The starting design was a helical minibinder of 94 residues, aimed at a DUF4942 domain-containing protein from Pseudomonas. The prediction gave it no confident pose, so how it sat on the target, if it sat there at all, could not be read, and no contact could be assigned to any of its side chains. All structures here, and every gain or loss in binding, came from computation; none was measured in the laboratory. Each candidate carried one or two changes to the parent sequence, the best design up to that point, and replaced it only if it was predicted to be better.

Target sequence: MNADTGNAAYLGTIASMVAFLPGLSNEERTDVQNVLLDAQLFAGRQFDFKTQWGTWMYYYRSRLKARGIQQKGVVLGDSLVVSSVDDLLQATFKVSHPADRKRLGDMVQRAVAAMGVGQAAESYFQRGFDQGRLGSFQIVPCEKYELGRMLLLLCSLHLSVDDHAPGRRRLLFHFKGGSYIFDSKVYATHRDEVMRYLDGRALGLVRSASI

Starting design, the first parent sequence: GVKKIDKEELKKLSPNEQAIVLSKHYQKAINELLEKVVEEGDEDIKDFIYGIDDIASDAKSMRLALKRIIDALENSDNEILQEKAREIREIVFN

Predicted starting complex, target first:
Amino acid sequence: MNADTGNAAYLGTIASMVAFLPGLSNEERTDVQNVLLDAQLFAGRQFDFKTQWGTWMYYYRSRLKARGIQQKGVVLGDSLVVSSVDDLLQATFKVSHPADRKRLGDMVQRAVAAMGVGQAAESYFQRGFDQGRLGSFQIVPCEKYELGRMLLLLCSLHLSVDDHAPGRRRLLFHFKGGSYIFDSKVYATHRDEVMRYLDGRALGLVRSASI
Amino acid sequence: GVKKIDKEELKKLSPNEQAIVLSKHYQKAINELLEKVVEEGDEDIKDFIYGIDDIASDAKSMRLALKRIIDALENSDNEILQEKAREIREIVFN
Repeated sequence: MNADTGNAAYLGTIASMVAFLPGLSNEERTDVQNVLLDAQLFAGRQFDFKTQWGTWMYYYRSRLKARGIQQKGVVLGDSLVVSSVDDLLQATFKVSHPADRKRLGDMVQRAVAAMGVGQAAESYFQRGFDQGRLGSFQIVPCEKYELGRMLLLLCSLHLSVDDHAPGRRRLLFHFKGGSYIFDSKVYATHRDEVMRYLDGRALGLVRSASI
Repeated sequence: GVKKIDKEELKKLSPNEQAIVLSKHYQKAINELLEKVVEEGDEDIKDFIYGIDDIASDAKSMRLALKRIIDALENSDNEILQEKAREIREIVFN
């Protein structure tokens, strides 16, 4: 059995983490990491993840479809004004569990903590640090539910400041996402294309983590 | 579900608070349409509507996205989607 290099990985040059529930082989984890990184790099060549968040998401999702990853459901979006770290954590919990996917939602919460989203928000609430510390985040918990099939829960978060509130610092929180099916047989017909695109582009862009 | 906004109470709010209230309202309306699209839409409708939802990122873009989604669904061949879109249009825009 392979030694554990962690149950998660930071992907790419953006604030992005894939997180794996138990049961995926090393090959399955690698395939998921690669297809997500392929989509990130494709979208990122044309659009900025932080300042062009919606358009980046559209091209990211379209690239996943081009690689055989089908969206099977929507994670309903939300737009909230949050005034504290506690409000932010409640918002992420609320939106990450609406599909009766508690284990995936719990993994989102662990990834939010590991990525320092709460710390960045706390710096804003306490010290007023600007948009350079806040921005867009991507968290993709992944669950194997049968041989050769994984569910990816794409969760994209956008945090921006709202400086209009007298006497109080606030964040504007946006959440968008969707559930996707990774079918190993379908992906296998695209793997060579993904690997060719990543050749020379992916060096050092996957960093293992334990969450 | 999404409910009509009390326009007189909305007018009492500052412009910033009006934008926040409207943003939440539009997102809730979009969500009700997305739920129906998941249940009733074919893959082409789903892909189109999901794409419009992806780019709706603030109150103004959400309002425009909502109108685009409603128009697309009212012009679809699916009577259930047509009816839901007309319902949401009446609640949000009338």

### Candidate 1: D54P and M62W

The first candidate changed Asp54, in the binder's third helix, to proline and Met62, in its fourth helix, to tryptophan. With no confident pose for the parent sequence, the contacts of the old residues were unknown. For the binder in complex with the target, the D54P and M62W pair was predicted to be an affinity-reducing change, and the parent sequence was kept. The candidate had no confident pose either. Proline fits poorly within a helix, which may have contributed, but the two changes were not separated.

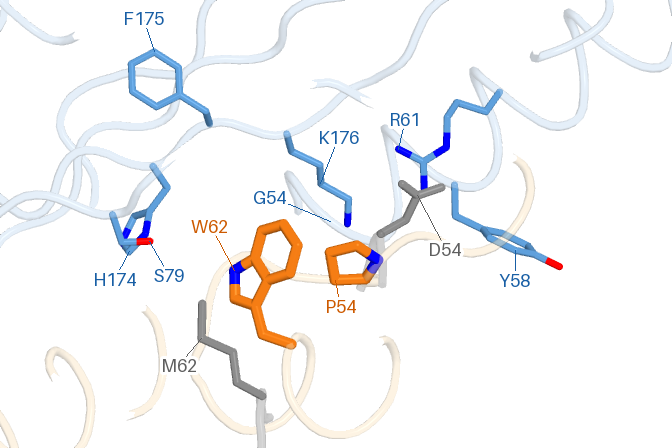
D54P and M62W, with the old side chains in gray, the new ones in orange and target residues, among them Tyr58, Arg61, His174 and Lys176, in blue. The close-ups each come from a single predicted structure, whose polar contacts are dashed; the discussion ignores those that don't recur across predictions.

### Candidate 2: L34R and E35I

Two neighbours in the second helix were changed together: Leu34 to arginine and Glu35 to isoleucine. Their original contacts were again unresolved. For the L34R and E35I variant, the predicted affinity showed a loss, and the parent sequence stood. No confident pose emerged. The pair put a charge where there had been a greasy side chain and the reverse next door, but without reliable contacts the cause remained open.

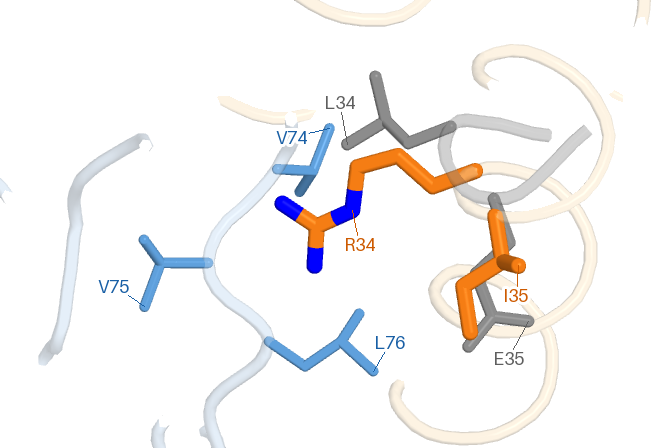
L34R and E35I, with Val74, Val75 and Leu76 of the target.

### Candidate 3: N31W and M62H

Asn31, one helical turn before Leu34 in the second helix, became tryptophan, and Met62 in the fourth became histidine. Neither old residue had a contact that could be trusted. Incorporating N31W and M62H was predicted to reduce affinity, so the parent sequence was retained. The new side chains could not be placed with confidence. Tryptophan is far bulkier than asparagine and may not have fitted, though the histidine could equally have been at fault.

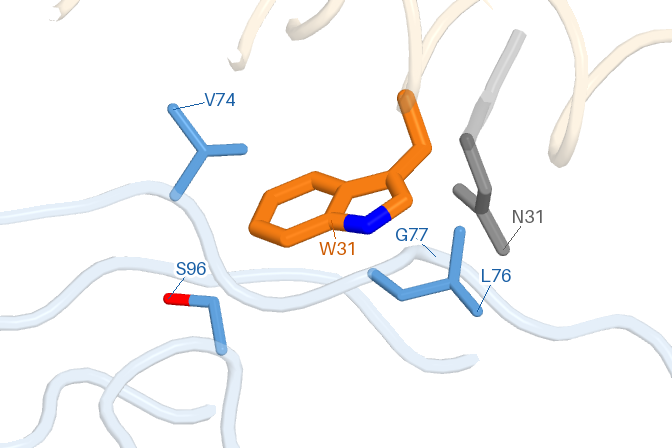
N31W, with Val74, Leu76, Gly77 and Ser96 of the target.

### Candidate 4: Y50L and G51R

In the third helix, Tyr50 was changed to leucine and Gly51 to arginine; the contacts of both were unknown. For Y50L and G51R, the model expected binding to fall, and the parent sequence was not replaced. The candidate lacked a confident pose. One change removed an aromatic ring and the other added a long, positively charged side chain, and nothing in the prediction showed which mattered.

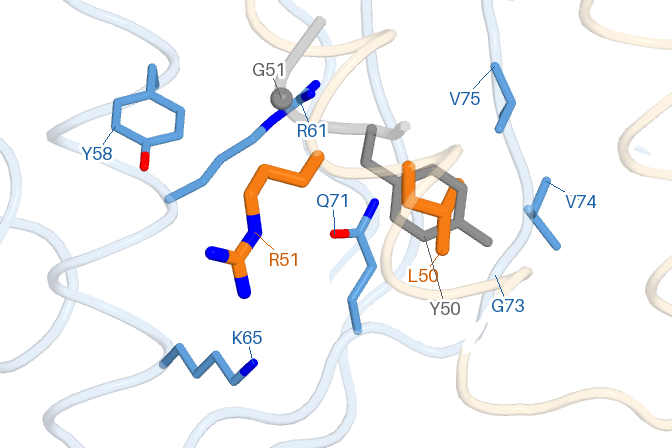
Y50L and G51R, with target residues including Tyr58, Arg61, Lys65, Gln71 and Val74.

### Candidate 5: N31E and E35Y

This candidate returned to the second helix, changing Asn31 to glutamate and Glu35 to tyrosine. What the original pair touched was still unresolved. Under N31E and E35Y, the predicted affinity of the binder moved downward, and the parent sequence remained in place. With no confident pose, the contacts offered no explanation.

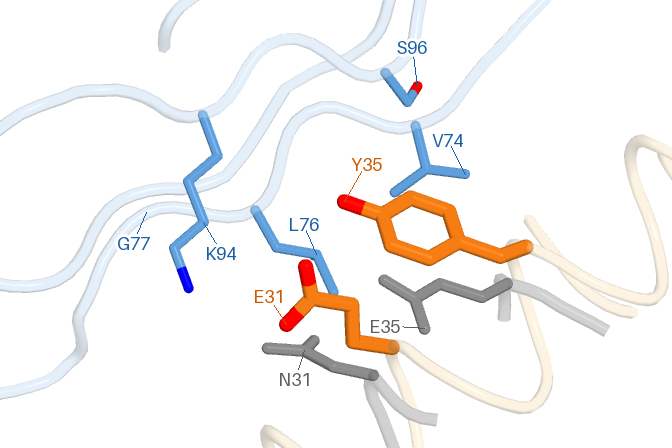
N31E and E35Y, with target residues including Val74, Leu76, Gly77 and Lys94.

### Candidate 6: E17D and Y50F

Glu17, near the start of the second helix, was shortened to aspartate, and Tyr50, in the third, lost its hydroxyl group to become phenylalanine. No earlier contacts were known for either. The effect of E17D and Y50F on predicted binding, judged against the parent sequence, was a large improvement, and the candidate became the new parent sequence. Contacts could now be read: the binder's Asp17 formed a salt bridge with the target's Arg170, and Phe50 lay against Gln71 and Val74. Opposite charges and a nonpolar ring beside a valine are plausible reasons, but the gain belonged to the pair.

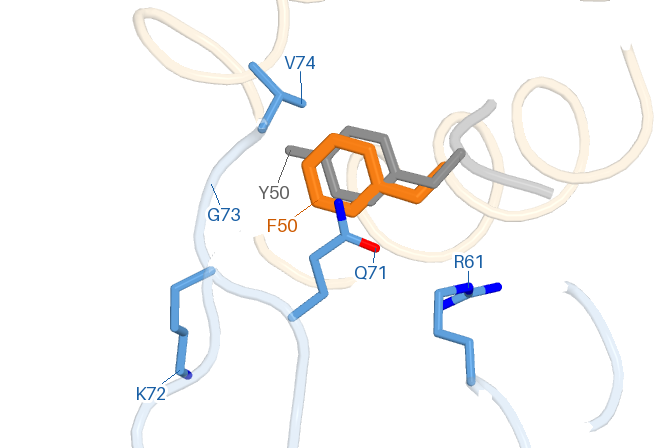
Y50F, with Arg61, Gln71, Lys72, Gly73 and Val74 of the target.

### Candidate 7: M62E

Met62, which now lay against the target's His174, was changed to glutamate. For the binder in complex with the target, M62E was predicted to be an affinity-reducing change, so the parent sequence was kept. Glu62 hydrogen-bonded to Ser79, and Ser57 and Asp58 of the binder gained contacts with Lys176, Gln52 and Trp53. Against that, Ile20 no longer touched Leu172, Glu43 lost its salt bridge with Lys72, and the backbone of Ala56 lost its hydrogen bond to Lys176. These scattered losses may have outweighed the gains.

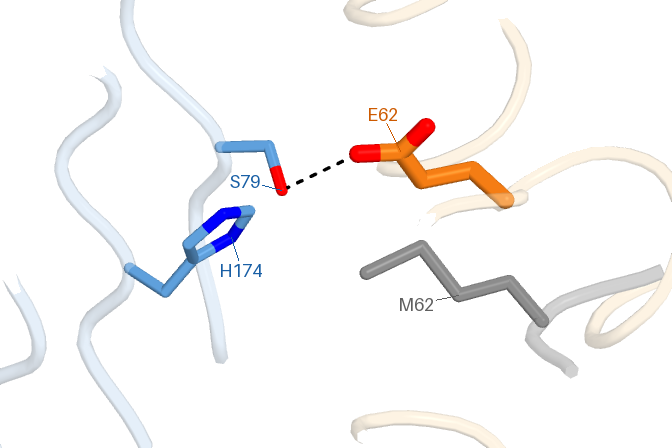
M62E, with Ser79 and His174 of the target.

### Candidate 8: I5L

Ile5, in a loop near the start of the binder, had no steady contact with the target; it was changed to leucine. For I5L, the predicted affinity was at parity with the parent sequence, which was retained. Leu5 made no steady contact either. The contacts of Ile20 with Leu172 and of Ser57 with Trp53 disappeared from the model without a matching drop. Swapping similar nonpolar side chains away from the interface probably had little to act on.

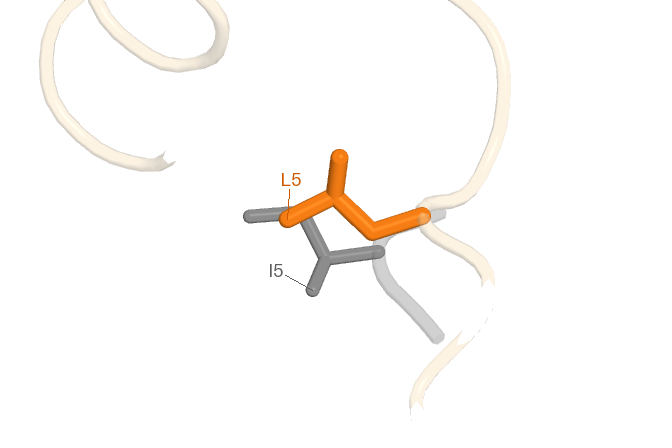
I5L, where no target residue lies close enough to be drawn.

### Candidate 9: Q27N and D47H

Gln27, in the second helix, rested on the target's Gly77 and Asp78. Asp47, in the third, formed salt bridges with Arg61 and Lys65. They were changed to asparagine and histidine. Incorporating Q27N and D47H was predicted to reduce affinity greatly, and the parent sequence stayed. The confident pose was gone, so no new contacts could be assigned. Removing an acid that faced two basic residues is a likely contributor, though the shortened side chain at position 27 may have added to the damage.

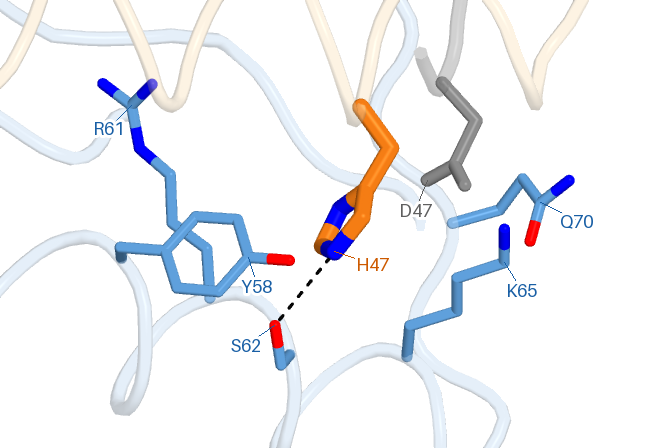
D47H, with target residues including Tyr58, Arg61 and Lys65.

### Candidate 10: N16A and D53K

Asn16, at the start of the second helix, hydrogen-bonded to the target's Asp162 and lay against His164. Asp53, in the third, met Lys176 through both a salt bridge and a backbone hydrogen bond. The changes were to alanine and lysine. For N16A and D53K, the model expected binding to fall sharply, and the parent sequence was kept. No confident pose remained. Lysine at position 53 would have set like charges against each other at Lys176, while alanine could not replace the polar contacts of Asn16; the two effects were not separated.

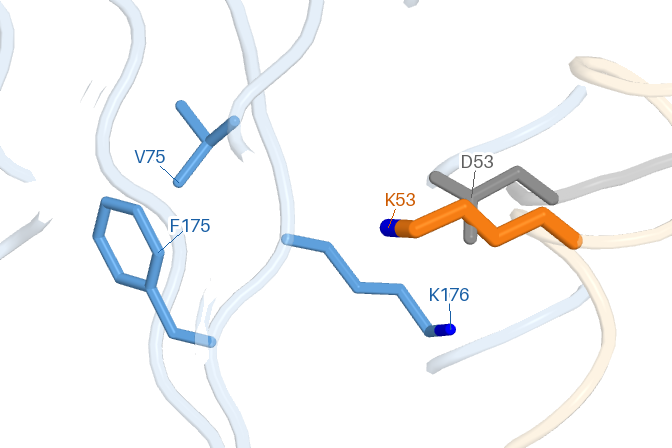
D53K, with Val75, Phe175 and Lys176 of the target.

### Candidate 11: K24R

Lys24, midway along the binder's second helix, lay against the target's Ser79. It was changed to arginine, which kept the positive charge. Under K24R, the predicted affinity of the binder moved clearly upward, and this candidate became the parent sequence. Arg24 still lay against Ser79, reached Leu80 as well, and hydrogen-bonded to the backbone of Ser79. The larger side chain, with more capacity for hydrogen bonding, probably accounted for the gain.

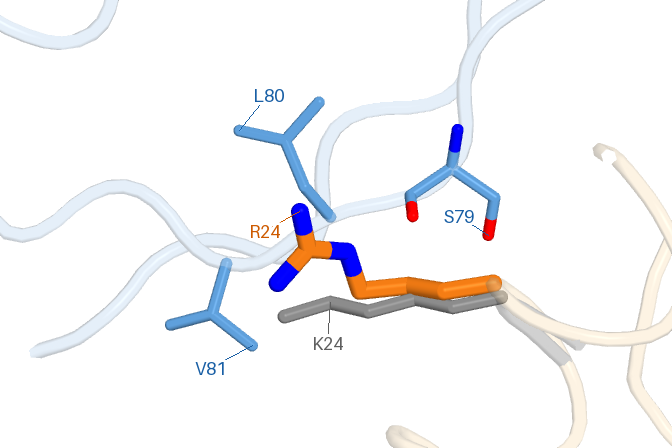
K24R, with Ser79, Leu80 and Val81 of the target.

### Candidate 12: D53N and D71E

Asp53, still joined to Lys176 by a salt bridge and a backbone hydrogen bond, was changed to asparagine. Asp71, in the fourth helix and without steady contact, was changed to glutamate. The effect of D53N and D71E on predicted binding, judged against the parent sequence, was a plain improvement, and both were carried forward. Asn53 lost the salt bridge but kept the backbone hydrogen bond, and Glu71 touched nothing steadily. Elsewhere, Arg24 exchanged its hydrogen bond to the Ser79 backbone for a salt bridge with Asp78, the backbone of Asp54 hydrogen-bonded to Lys176, and Ile55 came to rest on Tyr58. These new contacts may explain the gain, but neither change could be credited alone.

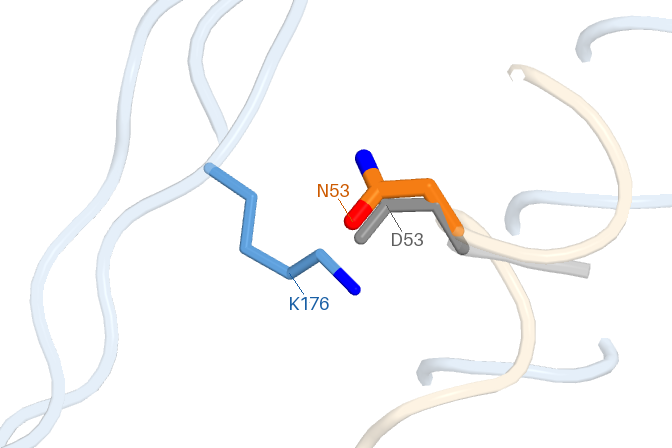
D53N, with Lys176 of the target.

### Candidate 13: S57T

Ser57, in the loop after the third helix, lay against the target's Trp53. It was changed to threonine, which added a methyl group. For the binder in complex with the target, S57T was predicted to be an affinity-neutral change, and the parent sequence was retained. Thr57 kept the contact with Trp53, although the backbone hydrogen bond from Asp54 to Lys176 was lost. The two side chains are alike in size and polarity, which probably explains the small effect.

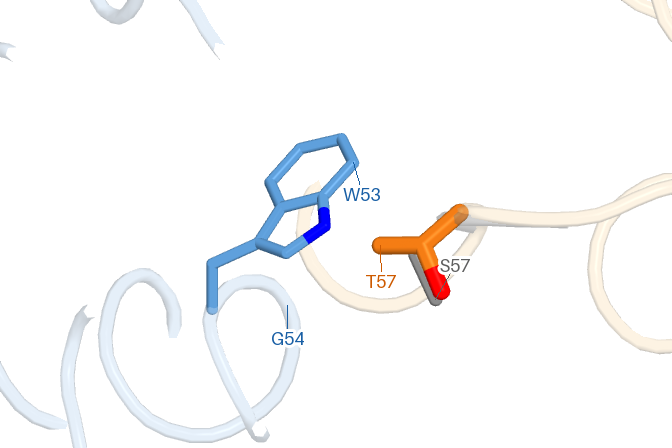
S57T, with Trp53 and Gly54 of the target.

### Candidate 14: M62E in the later parent sequence

The change of Met62 to glutamate was tried again, now in a parent sequence carrying Arg24, Asn53 and Glu71. Here Met62 made only slight contact with Ser79 and His174. For M62E, the predicted affinity was at parity this time, and the parent sequence was kept. Glu62 grazed the same two residues, and Gln27 lost its contact with Gly77. With so little contact before or after, the nature of this side chain probably counted for little in this background.

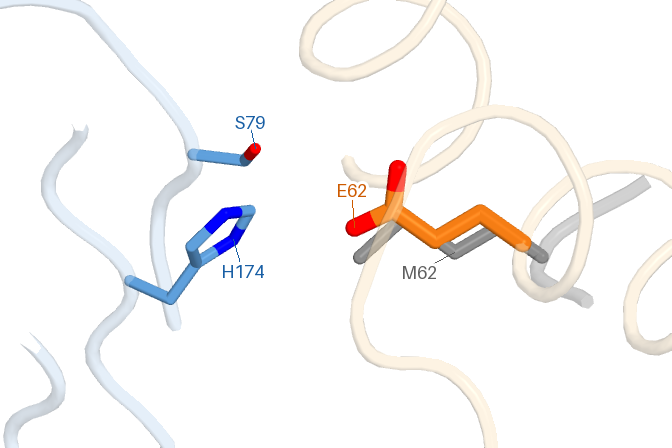
M62E in the later parent sequence, with Ser79 and His174 of the target.

### Candidate 15: L34F

Leu34, in the second helix, lay against the target's Val74 and was changed to the larger, aromatic phenylalanine. Incorporating L34F was predicted to reduce affinity greatly, so the parent sequence remained. Phe34 still touched Val74. At the far end of the same helix, however, Asn16 lost its contacts with Asp162 and His164 and lay against Asp163 instead. The extra bulk may have shifted the helix, but the contacts alone do not fully account for so large a drop.

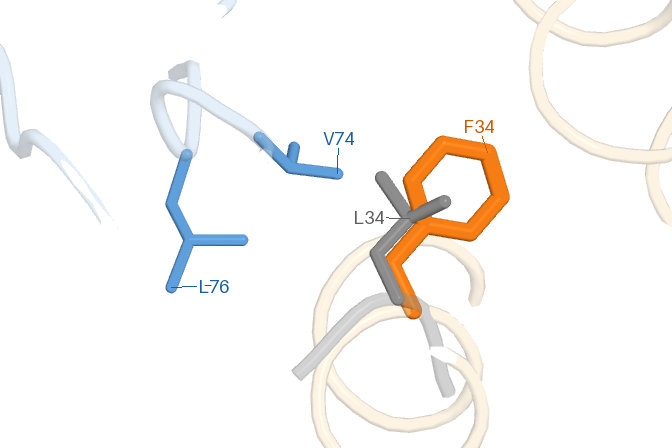
L34F, with Val74 and Leu76 of the target.

### Candidate 16: I55W

Ile55, at the end of the third helix, rested on the target's Tyr58 and was changed to tryptophan. For I55W, the model expected binding to fall sharply, and the parent sequence was kept. Trp55 touched Thr55 as well as Tyr58 of the target, and Asn53 gained a hydrogen bond to Lys176. Arg24, however, gave up its salt bridge with Asp78 for a hydrogen bond to the Ser79 backbone, and the backbone bond from Asp54 to Lys176 was lost. The bulk of tryptophan probably cost more than its added contact returned.

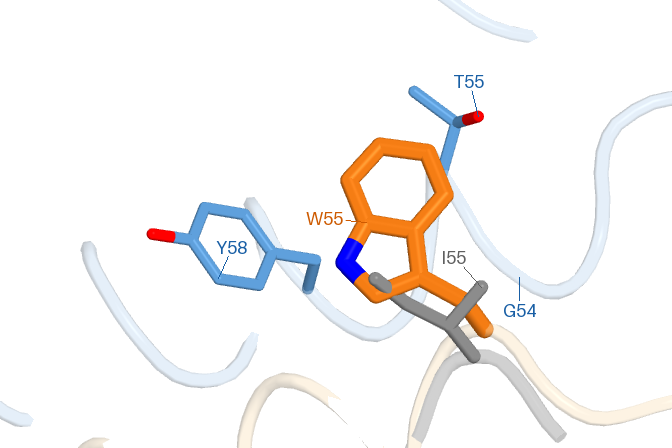
I55W, with Gly54, Thr55 and Tyr58 of the target.

### The final design

The best design overall was candidate 12, which carried E17D, K24R, Y50F, D53N and D71E. It was predicted to bind far better than the starting design, and with a confident interface.

Final sequence: GVKKIDKEELKKLSPNDQAIVLSRHYQKAINELLEKVVEEGDEDIKDFIFGINDIASDAKSMRLALKRIIEALENSDNEILQEKAREIREIVFN

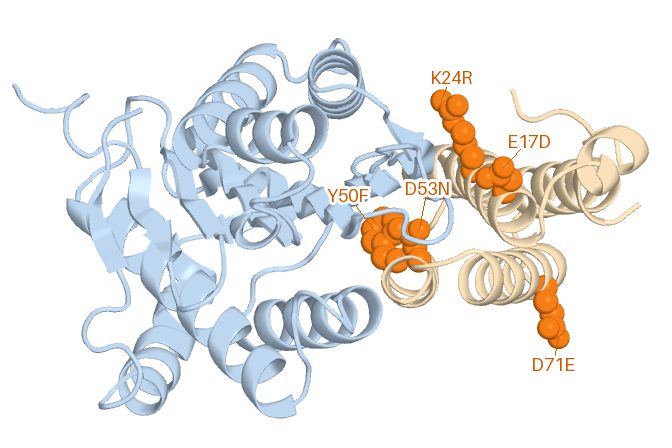
The whole final complex, with the target in pale blue, the binder in pale orange and the side chains that differ from the start as orange spheres.

### What this target wants from a binder

The predictions favored a binder that lays its second and third helices on the target. Along the second helix, they favored a small polar residue at position 16, where asparagine met Asp162 and His164, and an acid at 17, facing Arg168 and Arg170. Nonpolar side chains suited positions 20, 34 and 38, near Val81, Leu172 and Val74. Arginine was preferred to lysine at 24, beside Asp78, Ser79 and Leu80, and this was the clearest single lesson. Gln27 and Asn31 served the stretch from Leu76 to Asp78.

In the third helix, acids at 43, 47 and 54 matched the basic Lys72, Arg61 and Lys65, and phenylalanine at 50 covered Gln71, Lys72 and Val74. Position 53 did not need its negative charge, since asparagine was accepted there, while Ile55 suited Tyr58.

The predictions advised against added bulk at 34 and 55, where phenylalanine and tryptophan, each tested alone, were costly. They also disfavored losing the acid at 47, placing lysine at 53 or removing the polar group at 16, though these came in pairs and their separate costs are unknown. Changes at 31 and 35 fared poorly, again only in combination. Position 62 depended on its background: glutamate was harmful in one parent sequence and neutral in a later one, so it offers little to build on.